# Side-chain choices in a minibinder for ribosomal protein bS6

Target, small ribosomal subunit protein bS6 from Pseudomonadota: MRHYEIVFMVHPDQSEQVPGMIERYSETIKQGGGQIHRLEDWGRRQLAYPINKLHKAHYVLLNIEASAEVVEELETAFRYNDAVLRNMIMRKKESITEPSPLTKPKEDRKGDSEAA

Starting minibinder, 64 residues: GKRRVENAVLIAIDPETGEPPIALISRSDKYSDEEFEDEYQIMLKAAEDFKAKGFNVTLTEEYN

Structure prediction before any mutation:
Amino acid sequence: MRHYEIVFMVHPDQSEQVPGMIERYSETIKQGGGQIHRLEDWGRRQLAYPINKLHKAHYVLLNIEASAEVVEELETAFRYNDAVLRNMIMRKKESITEPSPLTKPKEDRKGDSEAA
Amino acid sequence: GKRRVENAVLIAIDPETGEPPIALISRSDKYSDEEFEDEYQIMLKAAEDFKAKGFNVTLTEEYN
């Protein structure tokens, strides 16, 4: 098992598919004996410069602990998903669990939001 | 350089709004090394422009 940081970039018109993508990729990781240490859905964000004439994209951040086989499966899934414009998979020395600077403060989910 | 950038991420956080323009690029079979380098130069230029505007700019690079 090794630590990875993954960012994938989804076409803004396909943002509705992102929750399903996260669910499937999370299952792939867990079924392969891995763990997710950080998962952040950044939503649609302004691009720093236009890419393929797009000005926005939907970004998702994952920090995981997984086998090389699981990471290969994820890379293949990204490659053949037309909605995923780009992905980046970086090997890390350790787990990263702290919220990124792009996380909204609602990470503090006291009461599971069912509190009326 | 003799080492080549394999991955790069630009995040530019606007201190006034908190809105963070983002870009990432990773080498792949979908575009040539020349196309990667051209876009990487665009990314570097954007980083400098955002710095000049007072954004909090993070440029993260990974070499192979």

The target site combines a sheet face, including Val7, Trp42, Tyr59, Arg86, Met88 and Met90, with loops carrying Ala48, Tyr49 and Leu102. The binder's second strand makes backbone hydrogen bonds to target Gln46 and Ala48, its other strands cover Met88 and Met90, and its helix lies against Tyr49. All structures and outcomes here are computed predictions, not measurements. Each round mutates the binder, beginning from the best design so far and comparing the result with it.

Round 1. What does Ala46Tyr do in the binder's helix?

Prediction: Binding is expected to be much weaker, and the starting design stays. Alanine only grazes target Ala48 and Tyr49. Tyrosine rests against Tyr49, but binder Asp29 loses its salt bridge to target Arg79. A rigid ring here may shift how the binder sits.

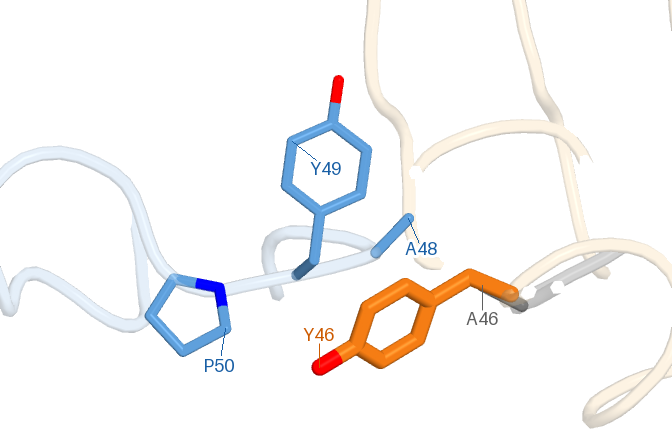
Ala46Tyr beside target Ala48, Tyr49 and Pro50, with the old side chain gray, the new one orange and target residues blue. Throughout, dashed lines are the polar contacts of just the one model drawn; some don't hold up in repeat predictions, and the text doesn't count them.

Round 2. How does Ala8Ile/Phe50Asp, in the first strand and helix, fare?

Prediction: Predicted affinity decreases, so neither mutation is kept. Binder position 8 only brushes target Met88 either way, while aspartate gives up most of phenylalanine's contact with target Ala48. Binder Ile22 also leaves target Arg45, although contacts form elsewhere. Lost nonpolar cover is a plausible cause, but the mutations are not tested separately.

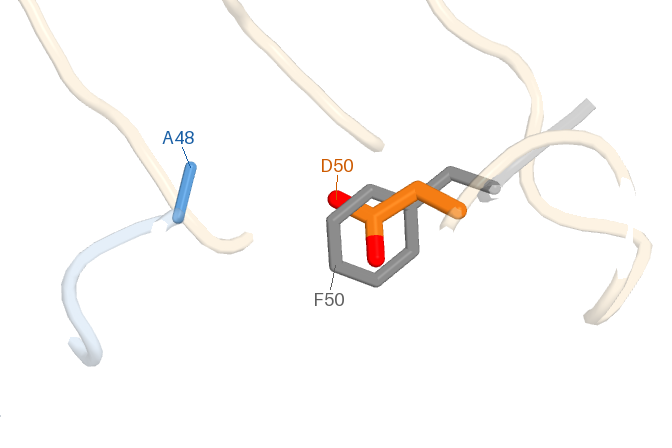
Phe50Asp beside target Ala48.

Round 3. What follows from Ile22Trp in the second strand?

Prediction: The variant is predicted to bind far worse and is dropped. Isoleucine nestles among target Trp42, Arg45, Tyr59 and Leu102. Tryptophan keeps the strand pairing and adds a backbone hydrogen bond to Tyr59, but loses Arg45, and binder Leu24 loses its backbone bond to target Arg86. The indole is probably too bulky for this pocket.

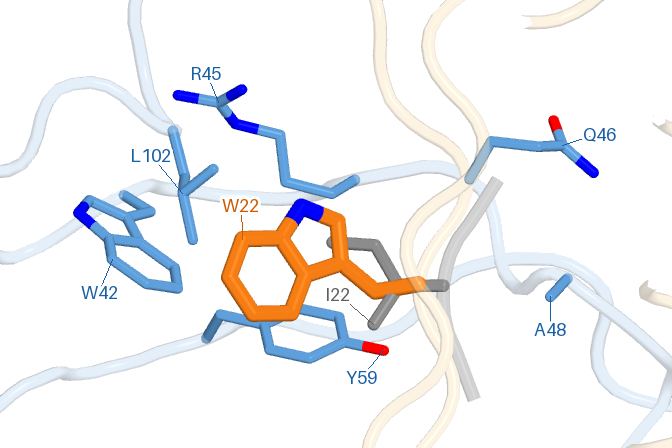
Ile22Trp among target Trp42, Arg45, Tyr59 and Leu102.

Round 4. How does the helix mutation Glu39Ile affect binding?

Prediction: Computed affinity falls sharply, and glutamate stays. Glu39 touches and hydrogen-bonds to target Tyr49 and forms a salt bridge with target Arg86. Isoleucine can supply neither polar interaction, which may explain the loss, but the variant cannot be placed reliably on the target.

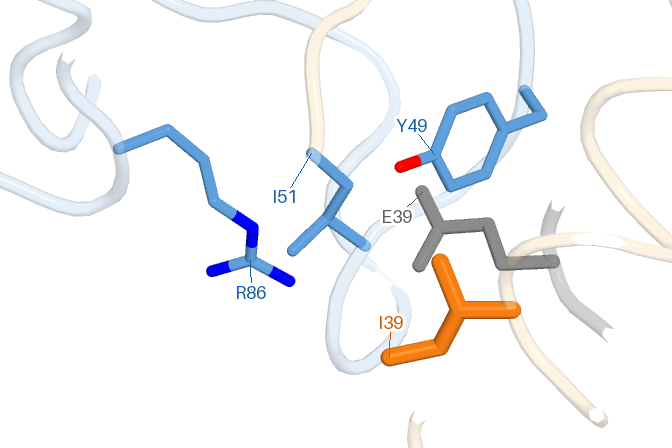
Glu39Ile with target Tyr49, Ile51 and Arg86.

Round 5. What about Asn7Pro in the first strand?

Prediction: Predicted binding is weaker, so the mutation is set aside. Both residues touch target Met88, and the binder even gains contacts with target Arg86 and Asn87. The contacts do not explain the decline, though proline lacks a backbone NH and often suits strands poorly.

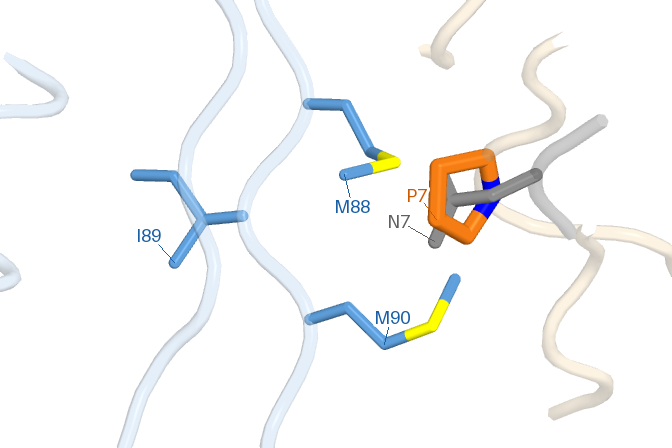
Asn7Pro near target Met88, Ile89 and Met90.

Round 6. What does Pro21Tyr do in the second strand?

Prediction: Predicted affinity increases greatly, and this becomes the best design so far. Proline touches target Ala48, whereas tyrosine lies along Gln46, Leu47 and Ala48. Binder Tyr31 also meets target Arg86. The ring probably covers more surface, and removing proline may help the neighboring strand pairing.

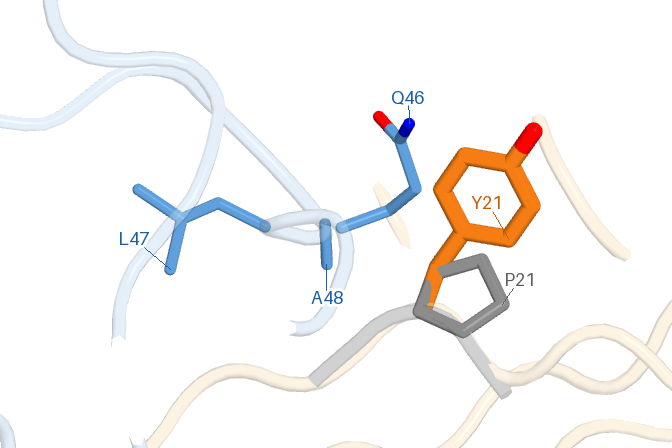
Pro21Tyr alongside target Gln46, Leu47 and Ala48.

Round 7. How does Leu24Phe, further along that strand, compare?

Prediction: Modelled binding is about the same, so leucine stays. Phenylalanine retains contact with target Val7, Met9 and Tyr59 and also reaches Arg86, Asn87 and Met88, while binder Lys30 leaves target Arg79. Touching more residues need not mean a better fit.

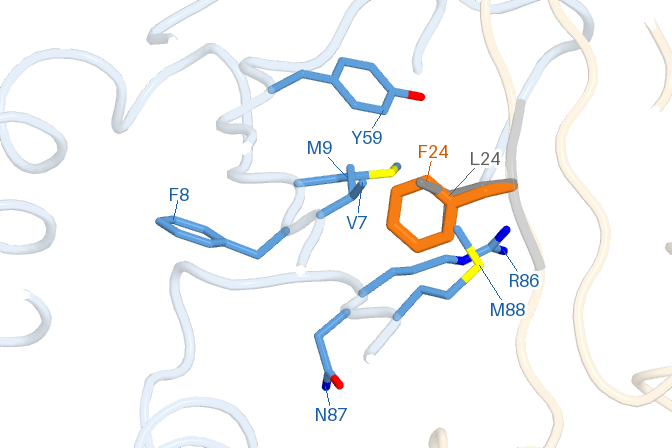
Leu24Phe among target Val7, Met9, Tyr59, Arg86, Asn87 and Met88.

Round 8. What is the effect of Glu62Asn in the third strand?

Prediction: It is predicted to weaken binding and is not kept. Either side chain lies against target Met90, so the contacts give no clear reason. Losing a negative charge near target Arg91 might matter, although no salt bridge is seen.

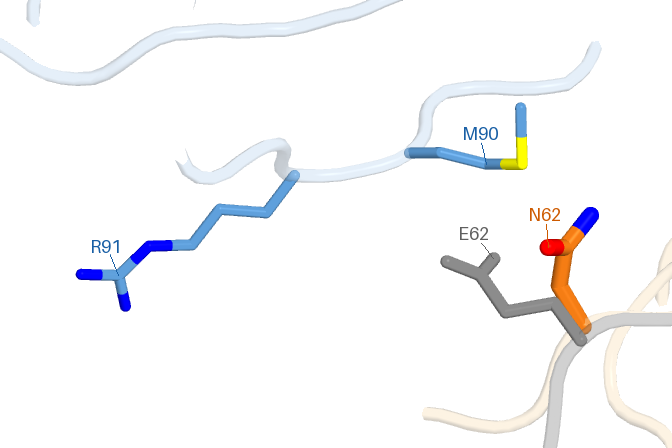
Glu62Asn near target Met90 and Arg91.

Round 9. How does the first strand respond to Asn7Glu?

Prediction: Expected affinity decreases, and asparagine stays. In the best design so far, Asn7 touches target Met88 and Met90, while glutamate keeps only Met88. Taken with the proline result, this suggests that a small neutral amide on an ordinary backbone suits the spot.

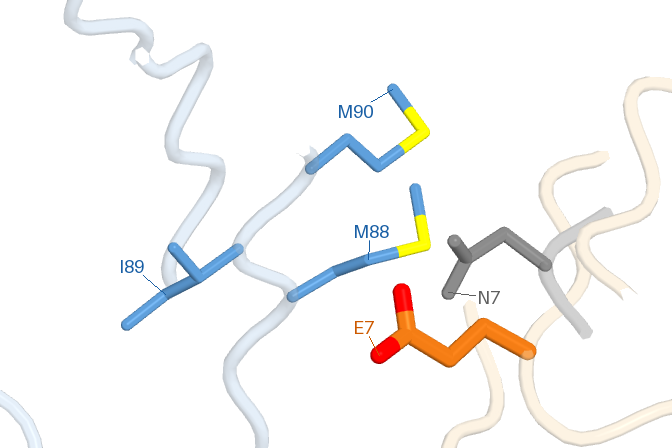
Asn7Glu near target Met88, Ile89 and Met90.

Round 10. What happens with Glu39Leu in the helix?

Prediction: This design is predicted to bind worse and is discarded. Leucine only skims target Tyr49 and Arg86, without glutamate's hydrogen bond or salt bridge. Binder Lys30 and Tyr31 also lose contact with target Arg79 and Arg86, respectively. As with isoleucine, a hydrocarbon seems a poor substitute between these polar partners.

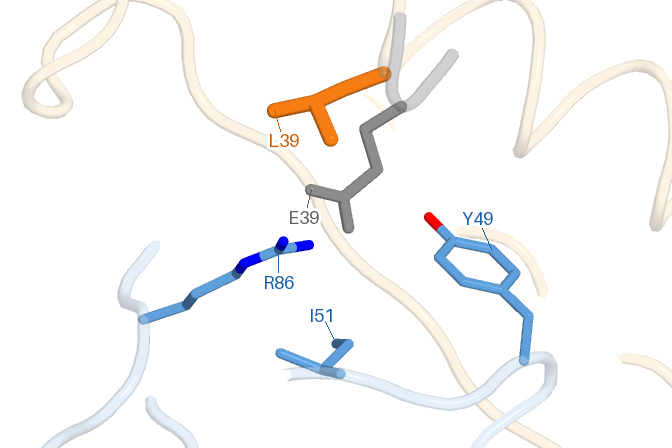
Glu39Leu with target Tyr49, Ile51 and Arg86.

Round 11. How does Ile22Thr fare in the second strand?

Prediction: Predicted binding is much weaker, so isoleucine remains. Threonine preserves the backbone hydrogen bonds and adds a side-chain bond to target Tyr59, but no longer fills the space against target Trp42, Arg45 and Leu102. With tryptophan also disfavored, the pocket appears to need both nonpolar character and moderate size.

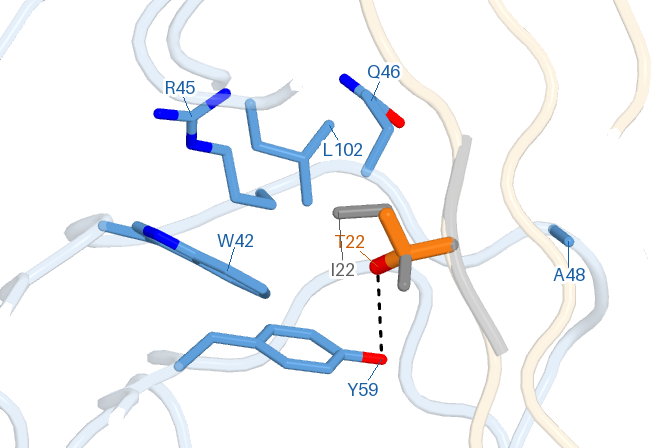
Ile22Thr among target Trp42, Arg45, Tyr59 and Leu102.

Round 12. What does Met43Ile change in the helix?

Prediction: Modelled affinity decreases, and methionine is retained. Both residues lean on target Tyr49, but binder Tyr31 loses contact with target Arg86. The local contacts explain little, though flexible methionine may fit the ring better than branched isoleucine does.

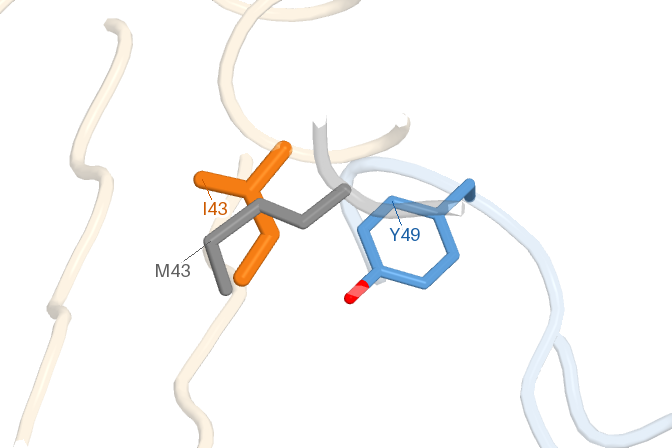
Met43Ile beside target Tyr49.

Round 13. What comes of Ala46Met, a helical turn away?

Prediction: Predicted binding is essentially unchanged, and alanine stays. Methionine makes fuller contact with target Tyr49, while binder Leu24 leaves target Tyr59 and binder Tyr31 leaves target Arg86. Gains and losses may cancel, with a flexible chain accommodated more easily than the earlier tyrosine.

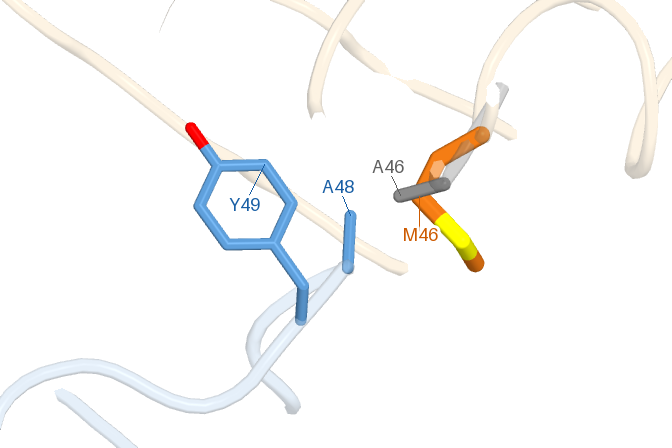
Ala46Met beside target Ala48 and Tyr49.

Round 14. How does Ile11Tyr in the first strand compare?

Prediction: The mutation is predicted to weaken binding and is left behind. Tyrosine keeps isoleucine's contact with target Leu102 and also reaches target Trp42, so the contacts alone do not account for the result.

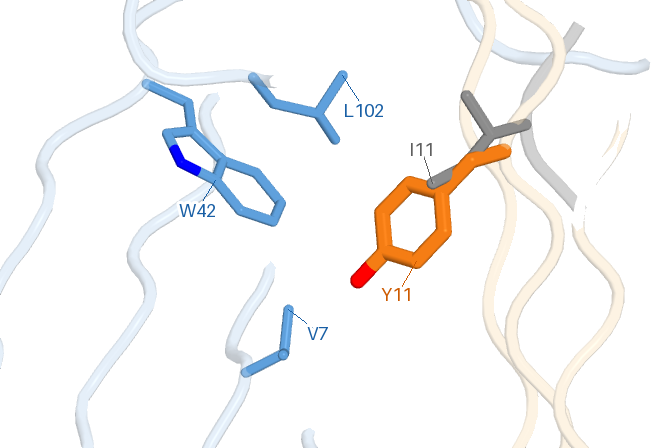
Ile11Tyr with target Val7, Trp42 and Leu102.

Round 15. What does Lys2Pro do in the binder's N-terminal loop?

Prediction: Predicted binding is stronger, and Pro2 joins Tyr21 in the best design so far. Neither lysine nor proline makes lasting contact with the target. Any explanation is therefore indirect, such as a stiffer loop or the removal of a positive charge.

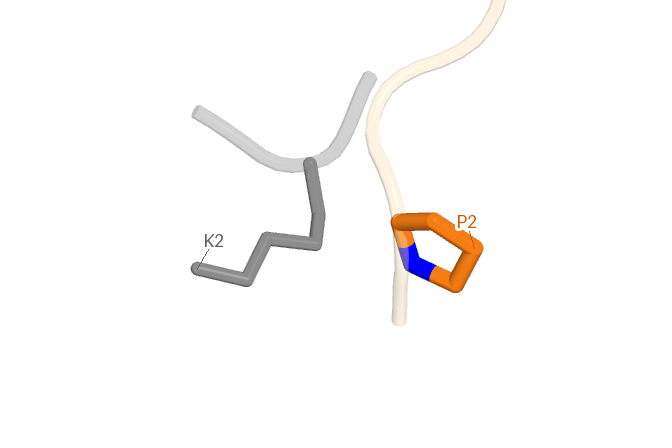
Lys2Pro, with the old binder laid onto the new pose and no target residue close enough to draw.

Round 16. What about Ser26Met in the second strand?

Prediction: Computed affinity holds roughly level, so serine stays. Both side chains touch target Met88, and binder Glu62 loses contact with target Met90. The longer chain finds no new partner, which may be why it adds nothing.

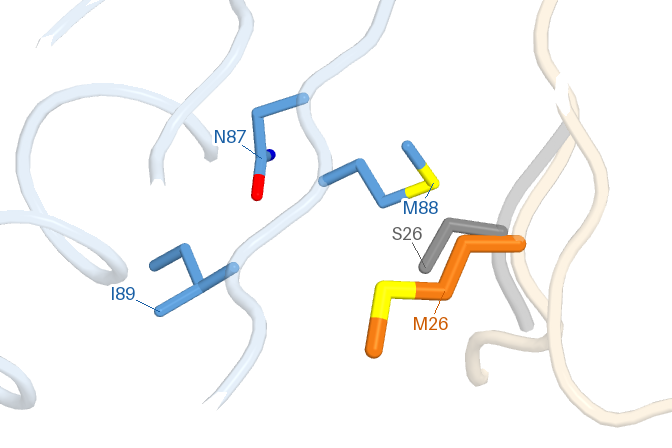
Ser26Met near target Asn87, Met88 and Ile89.

Round 17. How does Leu10Tyr/Gly18Glu, in the first and second strands, fare?

Prediction: The pair is predicted to bind far worse and is rejected. Beforehand, binder Leu10 rests against target Ala48 and binder Gly18 has no consistent target contact. The variant's placement is too uncertain to describe new contacts. Crowding by tyrosine or loss of glycine's backbone freedom could contribute, but neither can be singled out.

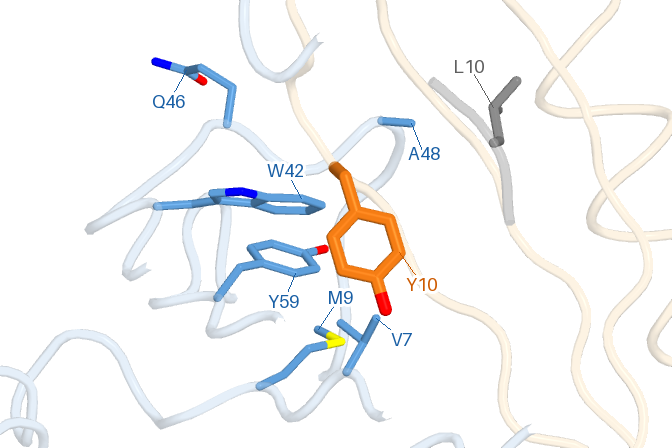
Leu10Tyr, with the variant laid onto the earlier design's pose, near target Trp42, Gln46, Ala48 and Tyr59.

Round 18. What follows from Val9Met/Tyr31Met, in the first strand and a loop?

Prediction: Predicted affinity increases, and both mutations are kept. Binder Met9 retains valine's contact with target Met88 and reaches target Val7, while binder Met31 gives up tyrosine's hydrogen bond to target Arg86 and only brushes it. Binder Ile11 gains target Trp42, and binder Leu24 trades target Met9 for Met88. Binder Ser26 and Lys30 stop resting against target Met88 and Arg79, respectively. Fuller nonpolar packing over the sheet may outweigh the losses, but the credit belongs to the pair.

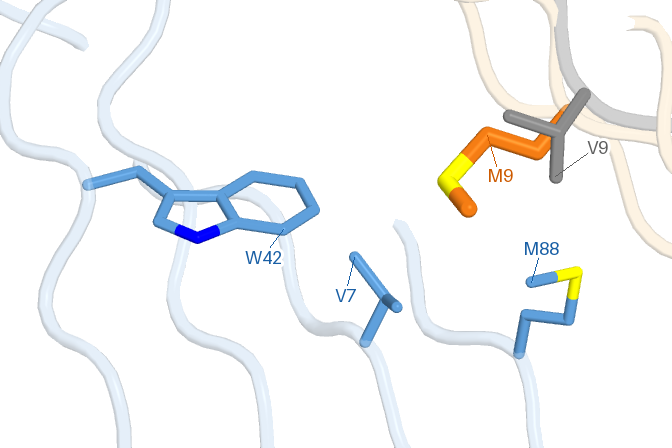
Val9Met with target Val7, Trp42 and Met88.

The best design overall carries Lys2Pro/Val9Met/Pro21Tyr/Tyr31Met. Its interface is modelled with confidence, and it is predicted to bind far better than the start.

Final sequence: GPRRVENAMLIAIDPETGEPYIALISRSDKMSDEEFEDEYQIMLKAAEDFKAKGFNVTLTEEYN

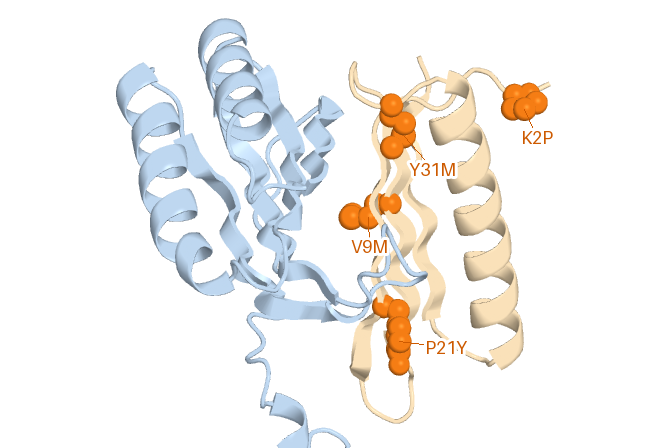
The whole final complex, with the target pale blue, the binder pale orange and side chains that differ from the start as orange spheres.

What does this target want from a binder? The predictions favor a strand that pairs with the backbone of target Gln46 and Ala48. Along it, they favor tyrosine at binder position 21, the largest single gain, and a medium-sized nonpolar isoleucine at 22, with either leucine or phenylalanine at 24. Binder Met9, tested only with Met31, and Ile11 extend the nonpolar cover, while binder Asn7 and Glu62 are preferred beside target Met90.

On the helix, the predictions favor Glu39 to link target Tyr49 and Arg86, Met43 against the Tyr49 ring, and alanine or methionine at 46. Binder Leu10 and Phe50 cover target Ala48 and seem worth retaining, though each is changed only as part of a pair. Away from the interface, proline is favored at binder position 2.

The predictions argue against tryptophan or threonine at binder position 22, hydrocarbon side chains at 39, tyrosine at 11 or 46, isoleucine at 43, proline or glutamate at 7, and asparagine at 62. Matching size and polarity to each spot appears to matter more than simply adding contacts.